# Designing a minibinder against Lin0147, side chain by side chain

A cysteine sits in a surface loop of Lin0147, a protein from Streptococcus, with a glycine, an isoleucine and a valine for neighbours. Beside this nonpolar patch lie helices rich in lysine and arginine, and a 93-residue helical minibinder is modelled across both surfaces.

Target sequence: MTHRIYQMSFKSVFEALIAKAERKERTAQEVFQLTSWLTGYSLQEIKDIQNSNMSYGDFFKNAPELNPKRVNVTGKICGVQIETIENPIMQDIRCLDRLVDWLARGKSLKDIFEKYDF

Starting binder: SEKAVLRALLEAFRLAYMTSEGEEKVIAIINKHAGKLESVLEKVIAKYPDKVSDAVKKVLKLIGAGNAEEALQVMYTQIDNDDMEIMKGYANQ

Here is the predicted structure of the unmutated complex.
């Protein structure tokens, strides 16, 4: 994997993702729950990985159970239509970005899950 | 023009979001046009001071310091859709 995001630490990228949500008055707990829904990691596993040296790419590569309903998560993030991304790890990374963007726009977890968990 | 440079940066960043080719383009644009990017980003921040996030200010500071790779990392992790819409809107005026 040659893209720079894969080599960045999970701790660094995930903290930045949480900060994006917190700028819009959402919570780290909500980001944890979205991440757990997407990847199959438990909340405690995500906490443990935050305290590790795991790379962001490896976090997604080693996900215990990527949610098959993630294919329902579509649309644009930073001008990119995420369902068109060819690399499956990159697509999953941007899927999480899309979910957190909905949270930051004011959608509740309930609304996000009703939209995609069908 | 500095707006054209910003448009080119934003387009290169859209490609960078998916590919390492786009990453190389972003870095090249920042290294080649740092002065114009500083100027245009200062104007964006000045026009929309309560709407752009601190991430845009971080990118401006890193470009001015010659840190194109770090600027790209901030763009990946901290620039949100609201920031992108503001910069795109300004660049297309």
């Amino acid at each position: 994997m040659t893209h720079r995001i894969y080599q960045m630490s999970f701790k660094s990228v995930f903290e930045a993702l949480i900060a994006k949500a917190e700028r819009k008055e959402r919570t780290a707990q909500e980001v944890f729950q979205l991440t757990s829904w997407l990847t199959g990691y438990s909340l405690q596993e995500i906490k443990d990985i935050q305290n590790s040296n795991m790379s962001y790419g490896d976090f997604f590569k080693n996900a215990p159970e990527l949610n098959p309903k993630r294919v329902n998560v579509t649309g644009k993030i930073c001008g990119v239509q995420i369902e068109t991304i060819e690399n499956p790890i990159m697509q999953d990374i941007r899927c999480l970005d899309r979910l957190v963007d909905w949270l930051a726009r004011g959608k509740s977890l309930k609304d996000i899950f009703e939209k995609y968990d069908f | 023009s500095e707006k054209a440079v910003l448009r080119a940066l934003l387009e290169a960043f859209r490609l960078a979001y998916m590919t390492s080719e786009g990453e190389e383009k972003v870095i090249a644009i920042i290294n080649k046009h740092a002065g114009k990017l500083e100027s245009v980003l200062e104007k964006v921040i000045a026009k929309y001071p309560d709407k752009v996030s601190d991430a845009v200010k971080k990118v401006l500071k890193l470009i001015g310091a010659g840190n194109a790779e770090e600027a790209l990392q901030v763009m990946y992790t901290q620039i949100d859709n609201d920031d992108m819409e503001i910069m795109k809107g300004y660049a297309n005026q």

Every structure here, and every gain, loss or lack of change in binding, is a computational estimate rather than a measurement. Each mutant is made from the best binder so far, the working design, and compared with it.

## 1. Y17E and V74N

Y17, in binder helix 1, lies against target I77, C78, V80 and R94 and hydrogen-bonds to D97, while V74 in helix 4 has no lasting target contact. Predicted binding is essentially unchanged, and neither mutation is kept. E17 retains target V80 and forms a salt bridge with R94, which may offset the lost ring.

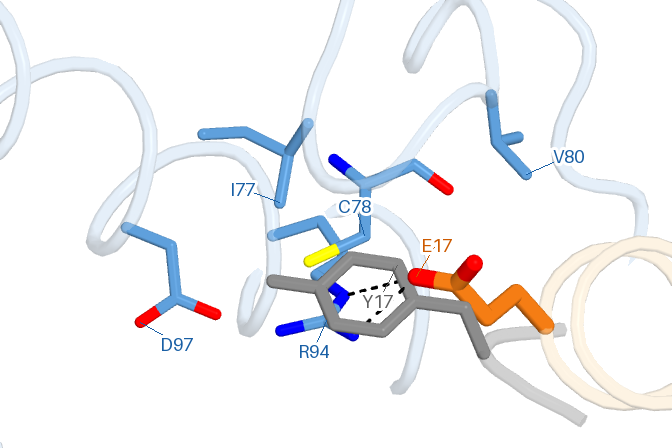
Y17E, with the old side chain gray, the new one orange and target I77, C78, V80, R94 and D97 blue. These views use one predicted model apiece and draw its polar contacts as dashes; the text goes by what most predictions agree on, which may be fewer bonds.

## 2. M18L and Q78M

M18 in helix 1 rests on target V80 and I85; Q78 in helix 4 grazes target K20 and R23. The pair is predicted to weaken binding. L18 loses target I85, and although M78 gains a backbone hydrogen bond to target R23, binder I79 loses its own to K20. Either mutation could be responsible.

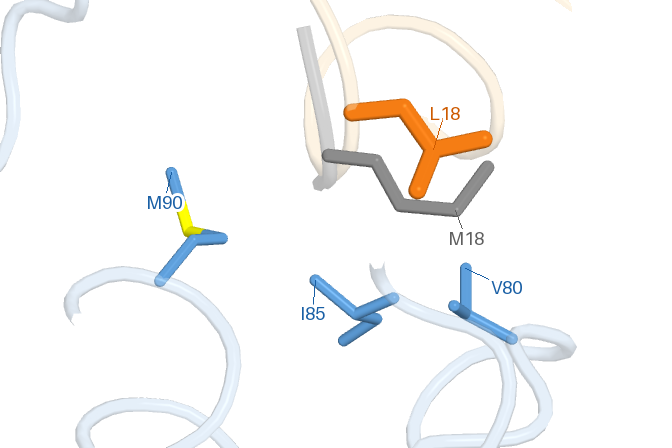
M18L beside target V80, I85 and M90.

## 3. D80S

D80, in the loop before binder helix 5, forms a salt bridge with target R23. Serine is expected to reduce affinity. The mutant cannot be placed reliably on the target, but removing a negative charge beside arginine is a plausible cause.

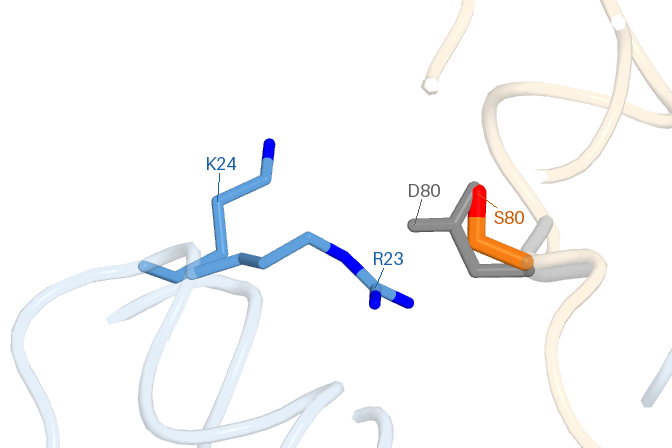
D80S with target R23 and K24.

## 4. Y17F

This mutation removes the hydroxyl through which Y17 bonds to target D97. Predicted binding stays about level, and tyrosine remains. F17 preserves the ring's other contacts, suggesting that the hydroxyl adds little.

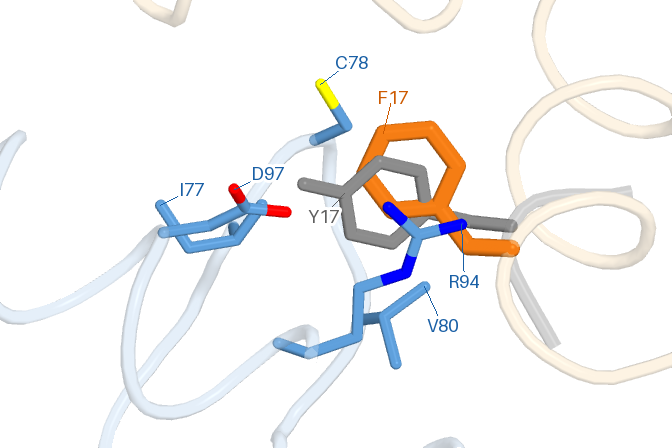
Y17F among target I77, C78, V80, R94 and D97.

## 5. N81K

N81 in helix 5 nestles against target I77 and hydrogen-bonds to D101 and the backbone of C78. Lysine is strongly disfavored by the calculation. No dependable complex emerges, though a long, charged chain probably cannot reproduce the bonds of a compact amide.

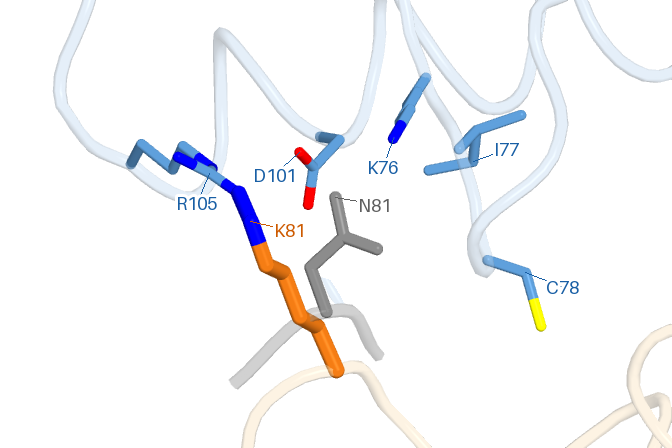
N81K with target K76, I77, C78, D101 and R105.

## 6. N81L

The same asparagine, bridging target C78 and D101, now becomes the similarly sized leucine. This mutant is predicted to bind far worse, again with its placement uncertain. Leucine's side chain cannot hydrogen-bond, so the position seems to need polarity as well as fit.

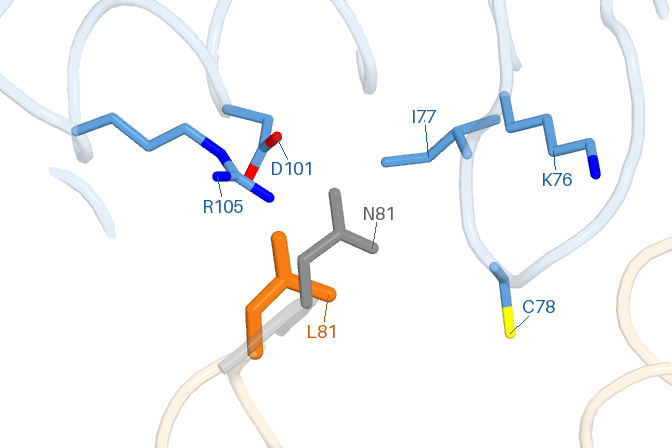
N81L with target K76, I77, C78, D101 and R105.

## 7. Q78E

Q78, at the fringe of target K20 and R23, takes on a negative charge. The calculation shows no real preference, so glutamine stays. E78 makes a backbone hydrogen bond to target R23, and binder S20 bonds to target T2, but the added charge finds no salt bridge.

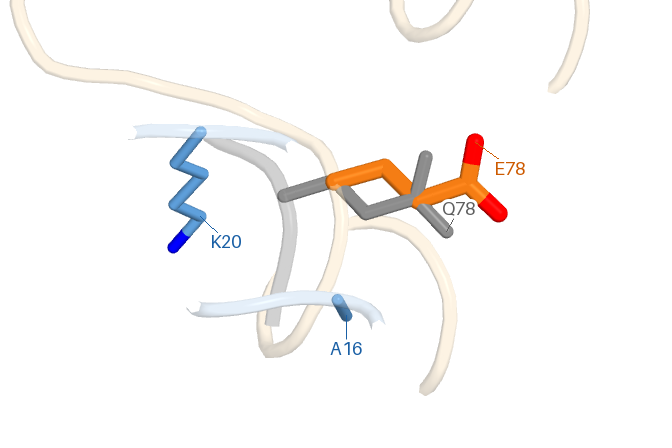
Q78E near target A16 and K20.

## 8. I27L

I27 in helix 2 only brushes target R4. Leucine leaves predicted affinity about the same and is not adopted. Its contact is just as faint, consistent with a conservative swap at the interface's edge.

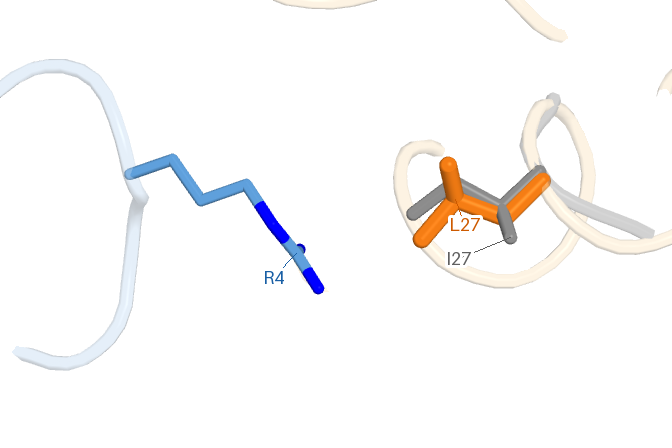
I27L next to target R4.

## 9. M84F

M84 in helix 5 leans on the target's loop cysteine, C78. Phenylalanine is predicted to strengthen binding greatly and joins the working design. F84 covers both C78 and G79 of the target. Glycine leaves the backbone exposed, likely offering a good seat for a flat ring.

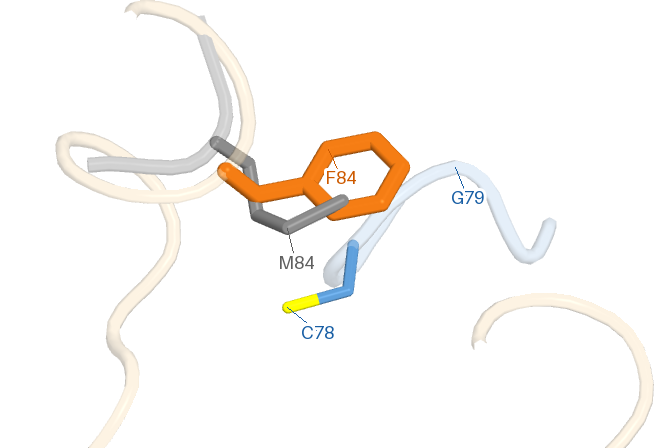
M84F against target C78 and G79.

## 10. E23Q and I79D

E23 in helix 2 contacts target H3 and holds R4 through a salt bridge and a bond to its backbone. Loop residue I79 makes a backbone hydrogen bond to target K20. Predicted binding is sharply reduced. Q23 loses the salt bridge and the H3 contact, while D79 brings its charge close to the equally negative target D97. Both changes could hurt, and their shares cannot be separated.

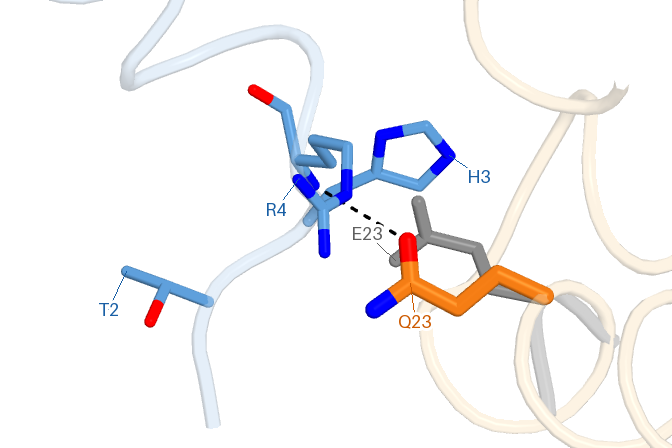
E23Q with target T2, H3 and R4.

## 11. Y76L

Y76 in helix 4 presses against target H3 and hydrogen-bonds to it. Leucine is expected to enhance affinity substantially and is carried forward with F84. L76 gives up the hydrogen bond but touches target H3 and R4, and binder L72 now reaches R4 too. The smaller side chain may let the helix settle more snugly.

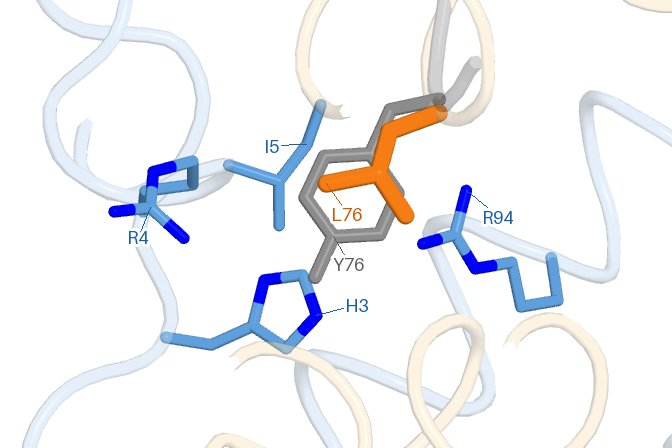
Y76L among target H3, R4, I5 and R94.

## 12. M18S

A small polar residue replaces the methionine spanning target V80 and I85. Predicted binding is effectively unchanged, and M18 stays. S18 touches only I85, so methionine's reach to V80 appears dispensable.

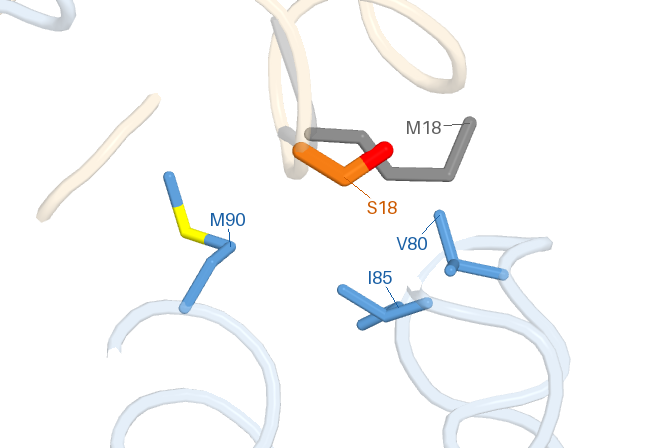
M18S beside target V80, I85 and M90.

## 13. F84K

The ring covering target C78 and G79 becomes a lysine. The mutant is predicted to bind worse. K84 keeps C78 but loses G79, while binder N81 trades its contacts with target I77 and C78 for a bond to D101. A flexible, charged chain probably fits this nonpolar loop less well.

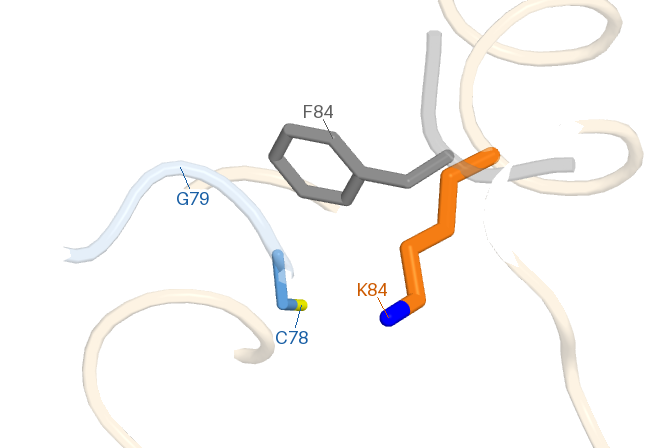
F84K against target C78 and G79.

## 14. T77I and D83K

T77 in helix 4 touches target M8 and V13 and makes a backbone hydrogen bond to K20; D83 in helix 5 skims target R23. The computed effect is neutral, and neither is kept. I77 retains only M8, and K83 puts a positive charge near R23. New contacts, including a salt bridge from binder E24 to target R4, may compensate.

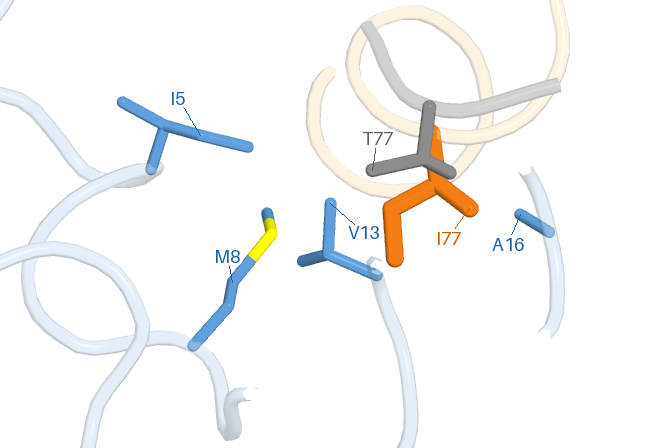
T77I with target I5, M8, V13 and A16.

## 15. L76K and D80H

L76 lies against target H3 and R4, while D80 touches target K20 and pairs with R23. These mutations are expected to reduce affinity severely. There is no trustworthy structure to inspect, but placing lysine near one arginine and removing an acid from another could both be costly.

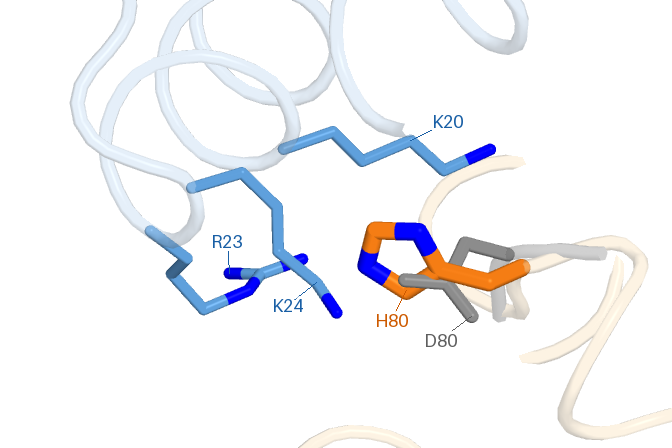
D80H with target K20, R23 and K24.

## 16. M18L and S53Q

M18 contacts target V80 and I85, and S53, in a binder loop, sits against target R23. The combination is disfavored by the calculation. L18 keeps both partners, Q53 hardly reaches R23, and binder Y17 slips off target C78. Leucine is common to this mutant and mutant 2, but neither isolates its effect.

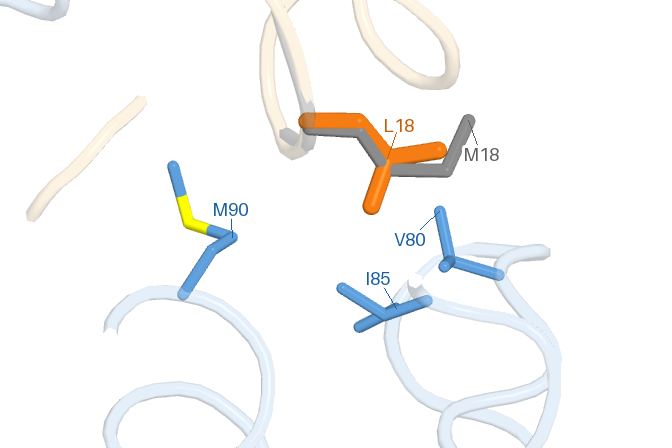
M18L near target V80, I85 and M90.

## 17. Q78N and D83E

In the working design, Q78 makes a backbone hydrogen bond to target R23, which D83 only grazes. Predicted affinity scarcely moves, so the pair is set aside. Both new residues make marginal contact; a salt bridge gained between binder D82 and target R105 may help balance the lost bond.

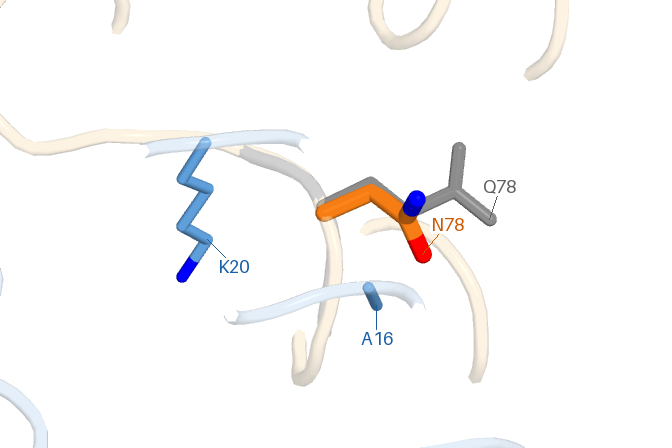
Q78N near target A16 and K20.

## 18. Q78E

Glutamate again replaces Q78, which this time begins with its backbone bond to target R23. Predicted binding is unchanged, and glutamine remains. E78 keeps that bond, which presumably depends little on the side chain.

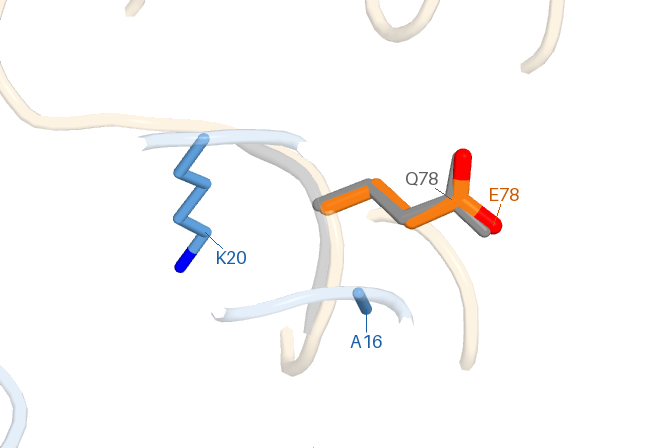
Q78E alongside target A16 and K20.

## 19. Y17M and Q73K

Y17 spans the target's cysteine loop, R94 and D97, while Q73 in helix 4 rests on target M8. Predicted binding is improved, and both mutations are kept. M17 holds target C78, V80 and R94 but releases I77 and D97, and K73 still touches M8. Elsewhere, binder E24 and E69 gain contacts with target R4, and binder N81 bonds to the backbone of target K76. These adjustments may explain the gain, which cannot be assigned to either mutation alone.

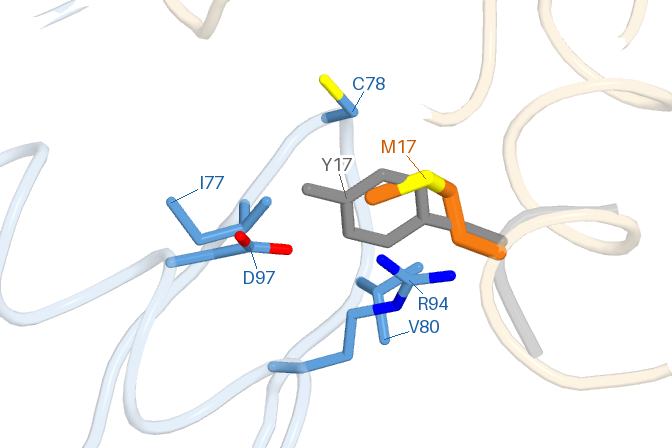
Y17M among target I77, C78, V80, R94 and D97.

## What Lin0147 wants from a binder

The best design of the series carries Y17M, Q73K, Y76L and M84F. Its interface is modelled with confidence, and it is predicted to bind far better than the start.

Final binder: SEKAVLRALLEAFRLAMMTSEGEEKVIAIINKHAGKLESVLEKVIAKYPDKVSDAVKKVLKLIGAGNAEEALKVMLTQIDNDDFEIMKGYANQ

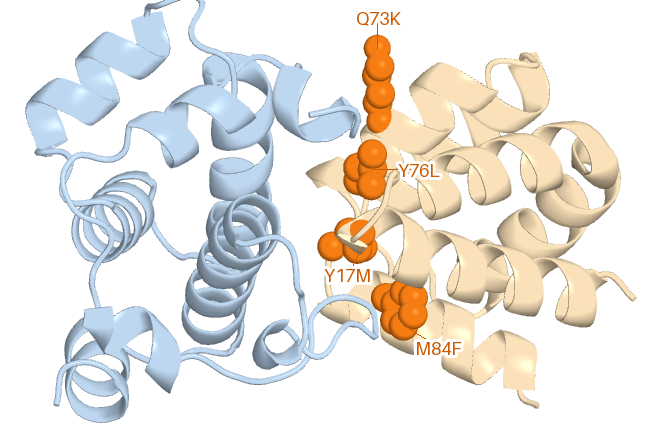
The final complex, with the target pale blue, the binder pale orange and side chains that differ from the start as orange spheres.

The predictions favor nonpolar side chains shaped to their patch: an aromatic ring at binder position 84, over target C78 and G79, and leucine rather than tyrosine at 76, beside target H3. Position 17 accepts varied chemistry, with methionine favored in combination with K73. Positions 27 and 78 are indifferent to the conservative swaps tried, and 18 tolerates serine.

Around this packing, the calculations favor asparagine at 81, bonding to the target's loop backbone and D101, and acids facing the target's arginines. The clearest case is binder D80 opposite R23; support for E23 opposite R4 comes from a double mutant.

The changes to avoid, by these predictions, are lysine or leucine at 81, lysine at 84 and loss of the acid at 80. Paired mutations also cast suspicion on aspartate at 79, lysine at 76 and leucine at 18.